The target is the thiol:disulfide interchange protein TlpA from Paracoccaceae.

Target sequence: MKLSRRHTLLGLAASMASPAFADKGAVGTPLPFAADLAQTVENGPSALALKIKDEDKQPVDIANWLGSWTLLSFWAPWCKQCRNEMPSIARMNRQLDHKRVRLLPLAFDWRGPYFVRKFLDEINVTDLPVYMGDGENLDATLGLSRLPTTAILDPEGVLRFTIAGEAIWDDEKTLTWLNSLEI

Starting minibinder sequence: QLSSEISFKDLMKIEREIIDRIKPVIAATKSPKKAYKAQNRIFKEVFASYGYEVNSPGYYDLDDYDDDDYDDDEDFDFDLEWFKEYLKEQ

Backbone model:
Amino acid sequence: MKLSRRHTLLGLAASMASPAFADKGAVGTPLPFAADLAQTVENGPSALALKIKDEDKQPVDIANWLGSWTLLSFWAPWCKQCRNEMPSIARMNRQLDHKRVRLLPLAFDWRGPYFVRKFLDEINVTDLPVYMGDGENLDATLGLSRLPTTAILDPEGVLRFTIAGEAIWDDEKTLTWLNSLEI
Amino acid sequence: QLSSEISFKDLMKIEREIIDRIKPVIAATKSPKKAYKAQNRIFKEVFASYGYEVNSPGYYDLDDYDDDDYDDDEDFDFDLEWFKEYLKEQ
């Protein structure tokens, strides 16, 4: 008799969404550091119109993050690249100075916060909050349209950097960079 | 090409399509295991119709465990009654 399926995890590698990223990742290729992927955004939009709900489905105002830099991490449990980077994002968050830089993980899953929480528990990432985003609103507000992406907002809520694609977040270069961001 | 690079425009259409297909199936089932399998099937089918191949939407992937399944629902951790109530709001 096979083991109970409730405790089995299977990752299914998936392919073929868009030719804009035609590079087939080599098996075993190291993930890049987030600091090396960062792209500066000139004259970026304000994030203040973002629609965010907490784990209890209550609206949350992103203005609550003003006064510090915000790492707005767009992810989903069904997104393989998002899942690959989430553990290092969690390890990074344990090492941030939260007076200066705060993580806002923003999940996109129609099943809602219950399933997102169960997924985080299953991968032993138990110390991250669950916030839910709205994809149309995200695109309309920040002009970002792909997962995974991290948007870095300055203390006034303005988009300053984007990191598109999966990365390592808890390396020394990335941590040094994030901790150098001035209020 | 990487399927994890999904546009939000497609995602909104995919999610609405999944919800519309899942509601009647989940409402009609009493088995948590059967409901979970139906969700996974519909989820993958709709993503595939847009050219994406994704992980199953939960931490179980029953599609890879065929005929030798455990049939004991007591060990199957899927809150069907909660999911039915959640879907009424969608």

All structures and effects on binding described here are computed, not measured.

The first variant combines F43Q in binder helix 2 with Y86F in helix 4. F43 rests against target W78 and W110, while Y86 touches target K57, W110, R111 and G112, hydrogen bonding to the backbone of W110 and G112. The pair amounts to a predicted gain for binding. Q43 hydrogen bonds to W110, and F86 stays against W110 and R111 without the hydroxyl's bonds. The pose also shifts, and neither swap can be credited alone. Both are carried forward.

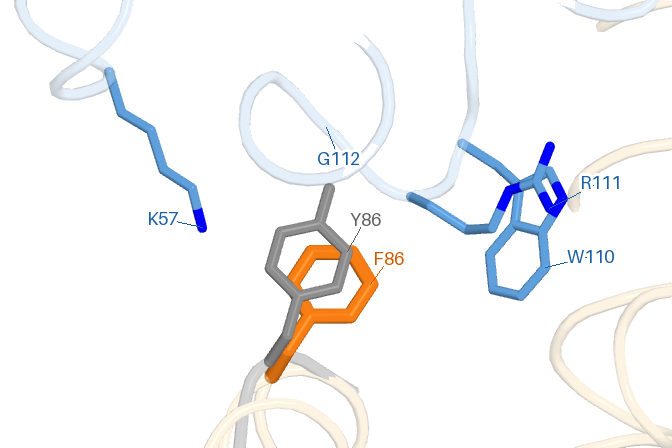
Y86F beside target K57, W110, R111 and G112, with the old side chain gray, the new one orange and target residues blue. Dashes in these pictures mark polar contacts in a single prediction; the text goes by what most predictions agree on, which may be fewer bonds.

D79E lengthens a binder loop aspartate that only grazes target Y114. Against the best design so far, computed affinity is essentially unchanged. The glutamate lies more fully against Y114 in a shifted pose, but this apparently adds little, and D79 stays.

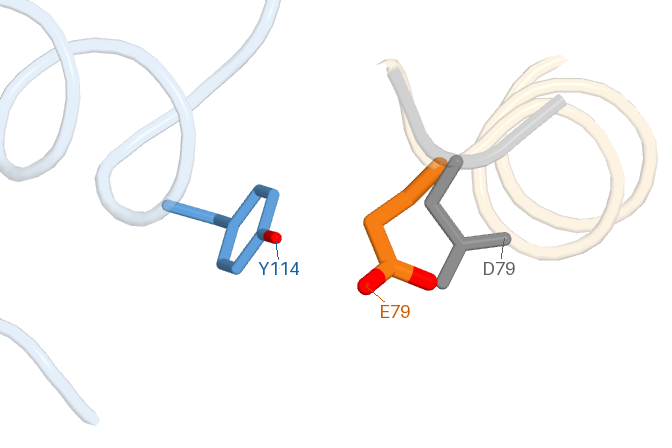
D79E near target Y114, with the old binder laid onto the new pose.

I6T and Y59W alter two binder loop residues, I6 against target W78 and Y59 against target F115 and F119. The variant is predicted to be indistinguishable from the best design so far. T6 still meets W78, while W59 contacts target F115, K118 and E122. The swaps may each be neutral or may offset one another, and neither is kept.

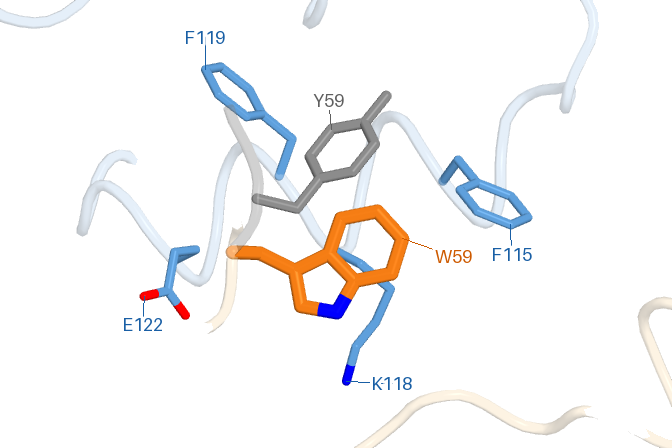
Y59W among target F115, K118, F119 and E122, with the old binder laid onto the new pose.

F78D puts an acid in place of a binder loop phenylalanine that touches target F115. In terms of modelled binding, the variant is about the same. D78 has no stable partner, and as the pose shifts, binder D77 loses its salt bridge to target K118. These contacts appear dispensable, though the swap is not adopted.

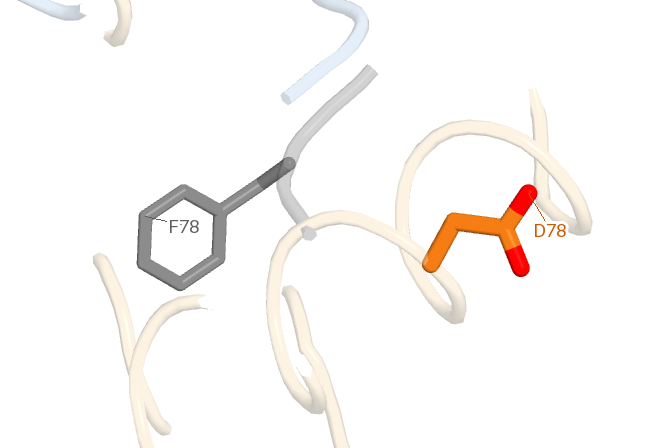
F78D, with the old binder laid onto the new pose and no target residue close enough to draw.

N55V replaces a binder loop asparagine lying against target R83. In short, the prediction is better binding. V55 nestles against target W78, K80 and R83, and its backbone hydrogen bonds to that of W78. Valine's branched, nonpolar side chain favors an extended backbone, which may help this pairing form. The swap is carried forward.

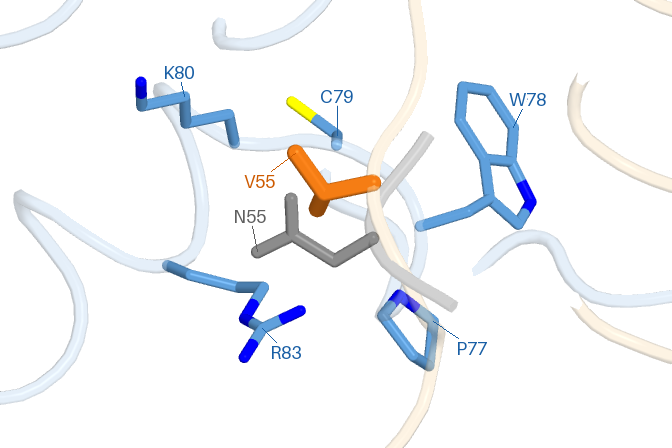
N55V with target P77, W78, C79, K80 and R83.

P57A removes a binder loop proline that contacts target P77 and F115. For predicted binding, this is a non-event. Alanine retains only P77, suggesting that neither the ring's rigidity nor its reach to F115 is essential. P57 remains.

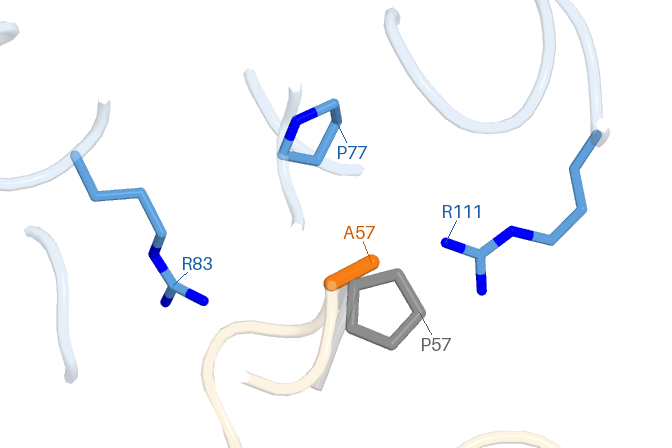
P57A near target P77, R83 and R111, with the old binder laid onto the new pose.

M12F, in binder helix 1, replaces a methionine resting on target E136. Evaluated against the target, it shows no real change in predicted affinity and is set aside. Phenylalanine meets the same glutamate, which probably has little to offer a larger nonpolar group. New backbone hydrogen bonds from binder I6 and F8 to target L147 and S145 bring no evident benefit.

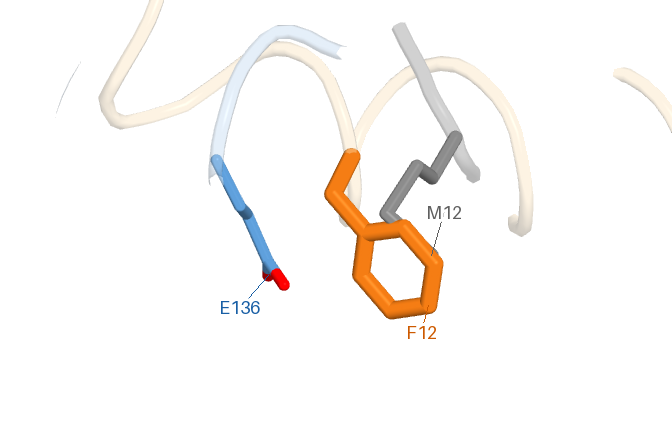
M12F beside target E136.

F47K introduces a charge into binder helix 2, where phenylalanine lies against target W78. The variant is predicted to bind far more loosely than the best design so far. Lysine still reaches W78, but the pose shifts and binder V55 loses both its packing and its backbone bond to that residue. F47 probably supports a nonpolar seat for the tryptophan that a flexible, charged side chain cannot maintain.

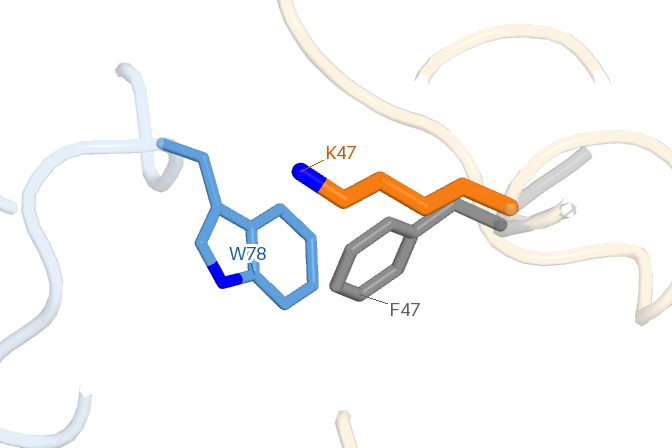
F47K beside target W78, with the old binder laid onto the new pose.

Q39E changes a glutamine in binder helix 2 that hydrogen bonds to target R111. Modelled binding is effectively unaltered. The hydrogen bond becomes a salt bridge, whose attraction may be offset by the cost of stripping water from the charges. Q39 is retained.

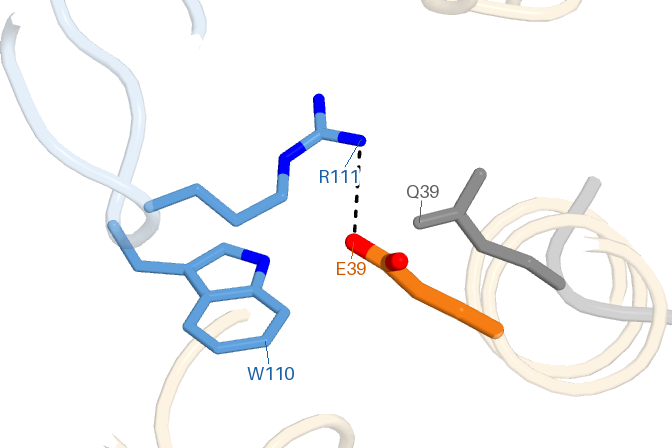
Q39E with target W110 and R111.

V55Y enlarges the binder valine that touches target W78, K80 and R83. The expected result, briefly, is no change in binding. In a shifted pose, tyrosine keeps the backbone bond to W78 but trades packing there for contact with target F119 and a hydrogen bond to R83. The backbone pairing common to valine and tyrosine may be what matters most. V55 stays.

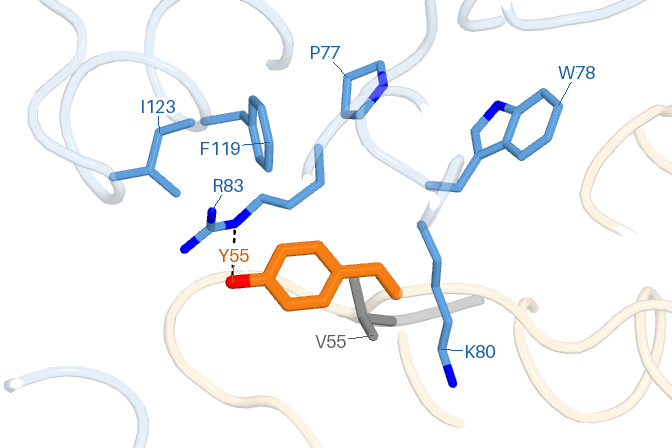
V55Y among target P77, W78, K80, R83, F119 and I123, with the old binder laid onto the new pose.

Q39R places arginine at the binder position that hydrogen bonds to target R111. This reads as a large loss for predicted binding. The complex cannot be modelled reliably, so no new contacts can be assigned. Repulsion between the two arginines and crowding by the longer side chain are plausible causes.

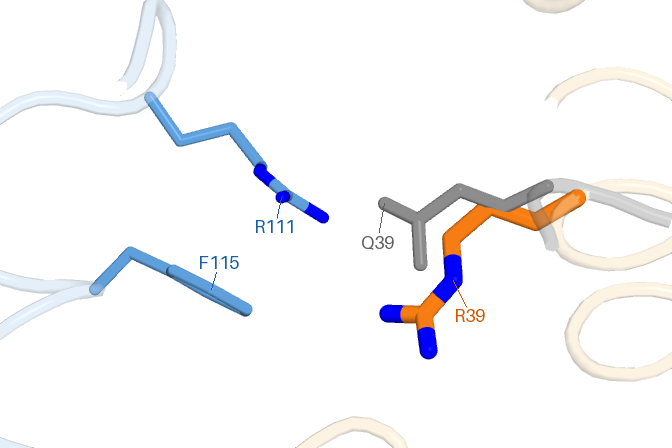
Q39R near target R111 and F115, with the variant laid onto the earlier design's pose.

I22V trims one carbon from a residue in binder helix 1 that touches target W110. Against the target, the variant shows a gain in computed affinity. Valine keeps that contact, binder L87 loses its own with W110, and binder Q43 gains a hydrogen bond to target R111. The smaller side chain may let this target loop settle more favorably against the helices. V22 is carried forward.

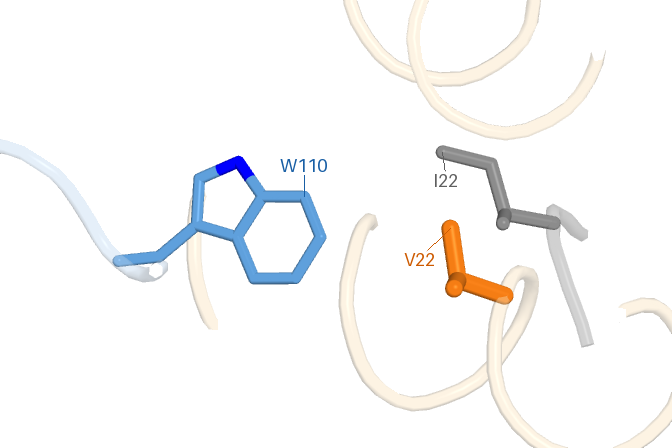
I22V beside target W110.

P57A is tried again in this background, where the binder proline touches target P77, F115 and F119. Its predicted binding is hard to distinguish from that of the best design so far. Alanine keeps P77 and F115, again suggesting that a small side chain suffices, but the swap is not taken up.

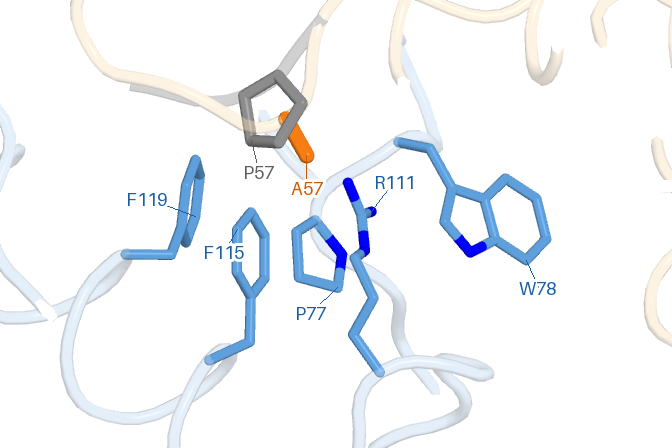
P57A among target P77, W78, R111, F115 and F119, with the old binder laid onto the new pose.

Q43Y replaces the binder glutamine that touches target W78 and hydrogen bonds to target W110 and R111. Predicted binding is severely impaired. Tyrosine contacts all three and still bonds to W110, but the bond to R111 disappears, as does the contact between binder V22 and W110. The rigid ring probably takes up room that the target loop needs.

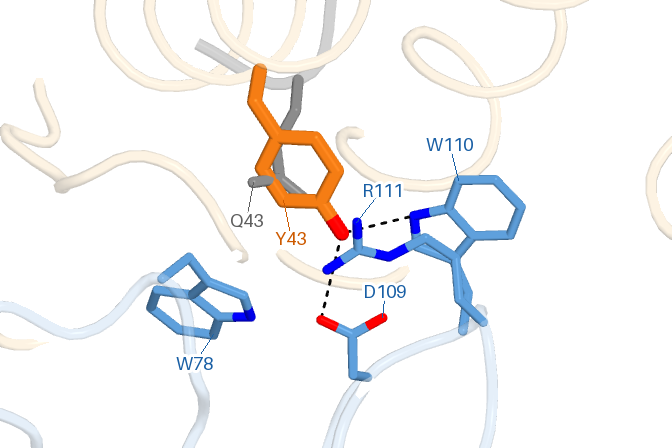
Q43Y with target W78, D109, W110 and R111.

Q39Y substitutes a ring for the other binder glutamine bonded to target R111. Put briefly, much worse binding is expected. Tyrosine both touches and hydrogen bonds to R111, yet binder Q43 loses its bond to that arginine and binder V22 parts from target W110. Bulk here seems to disturb neighboring interactions worth more than the added contact.

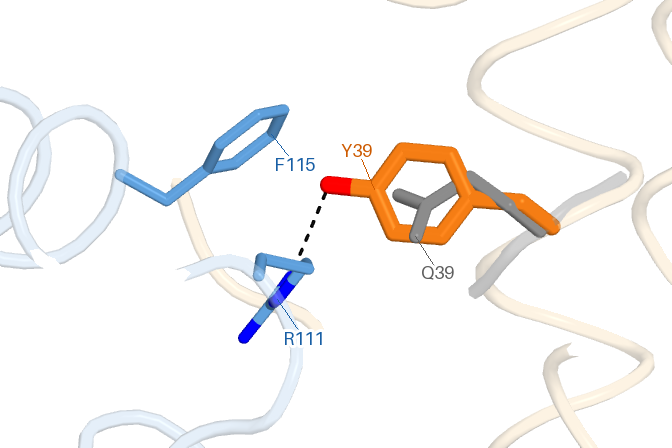
Q39Y near target R111 and F115, with the old binder laid onto the new pose.

I18W enlarges an isoleucine in binder helix 1 that rests against target W110. The swap comes out as a heavy loss for modelled binding. The new tryptophan reaches target W110 and R111, but binder Q43 loses its hydrogen bonds to both. Crowding around this loop is again the likely explanation, and I18 stays.

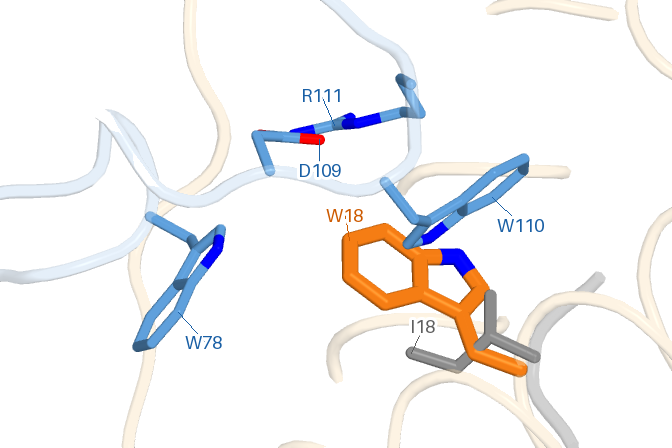
I18W with target W78, D109, W110 and R111.

Q43M comes together with W82Y, E85R and E89R in binder helix 4. Beforehand, Q43 engages target W78, W110 and R111, W82 touches target Y114, E85 has no lasting partner, and E89 brushes target K57. Computed affinity for the target is about the same. M43 lies against W78 and W110 without hydrogen bonds, Y82 keeps Y114, and neither arginine holds a contact. Flexible methionine may fit where tyrosine does not, although the other swaps could mask a cost. None is kept.

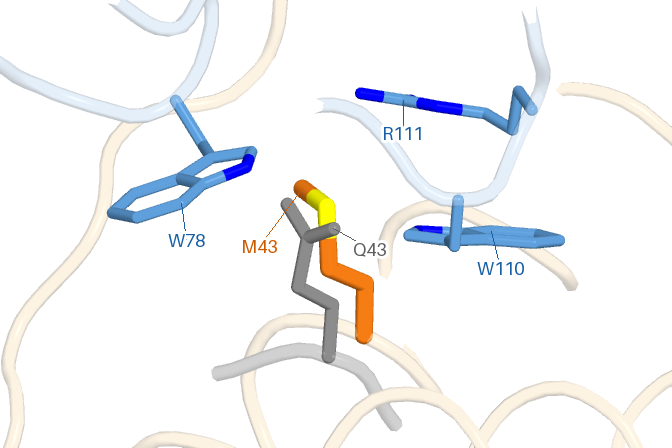
Q43M with target W78, W110 and R111.

Another variant combines M12P, Y59A, F76D and F86Y. Binder M12 touches target E136, Y59 touches target E122, F76 in helix 3 has no consistent contact, and F86 lies against target W110 and R111. The variant is predicted to bind more tightly than the best design so far. Y86 regains its hydrogen bonds to the backbone of target W110 and G112, while P12 only skims E136, A59 grazes target R83, and D76 finds no partner. The restored hydroxyl is an appealing explanation, but no variant isolates it, and its earlier removal was also part of an improvement. All four swaps are kept.

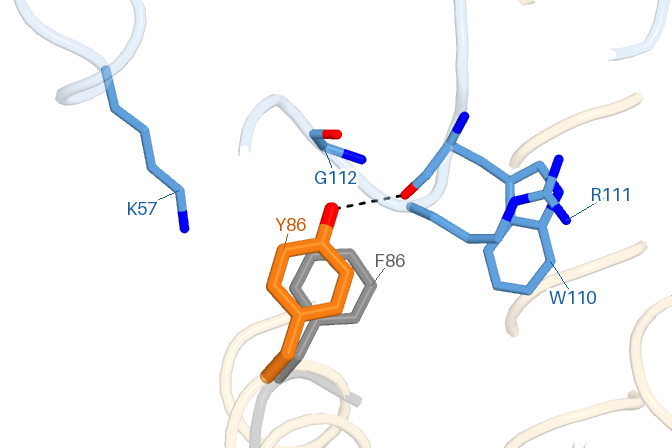
F86Y with target K57, W110, R111 and G112.

This variant is the best overall and is predicted to bind far better than the start. It carries M12P, I22V, F43Q, N55V, Y59A and F76D, with position 86 back at tyrosine.

Final sequence: QLSSEISFKDLPKIEREIIDRVKPVIAATKSPKKAYKAQNRIQKEVFASYGYEVVSPGAYDLDDYDDDDYDDDEDDDFDLEWFKEYLKEQ

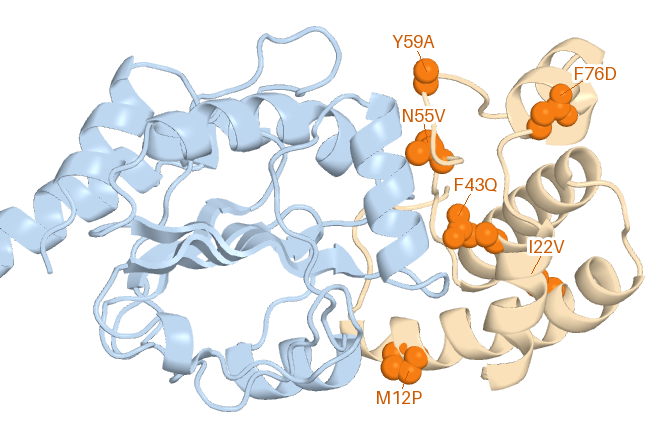
The final complex, with the target pale blue, the binder pale orange and side chains that differ from the start as orange spheres.

The predictions favor a binder that fits closely around two target tryptophans, W78 and W110. For W78, they favor nonpolar surroundings that include binder L11 and F47, with a backbone hydrogen bond from position 55, where valine or tyrosine serves. For W110, they favor modest aliphatic side chains at binder positions 18, 19 and 22, with valine preferred to isoleucine at 22, and slender polar partners for it and target R111: glutamine at binder position 43, and glutamine or glutamate at 39. Binder F83 and Y86 cover the same target loop, and binder F8 sits among target F108, L138, L144 and L147, although none of these three is tested alone.

Binder positions 12, 57, 78 and 79 tolerate the swaps tried. What the predictions disfavor is positive charge at binder position 39 or 47 and large aromatic rings at 18, 39 or 43, which add contacts of their own but appear to disrupt the existing fit around target W110 and R111.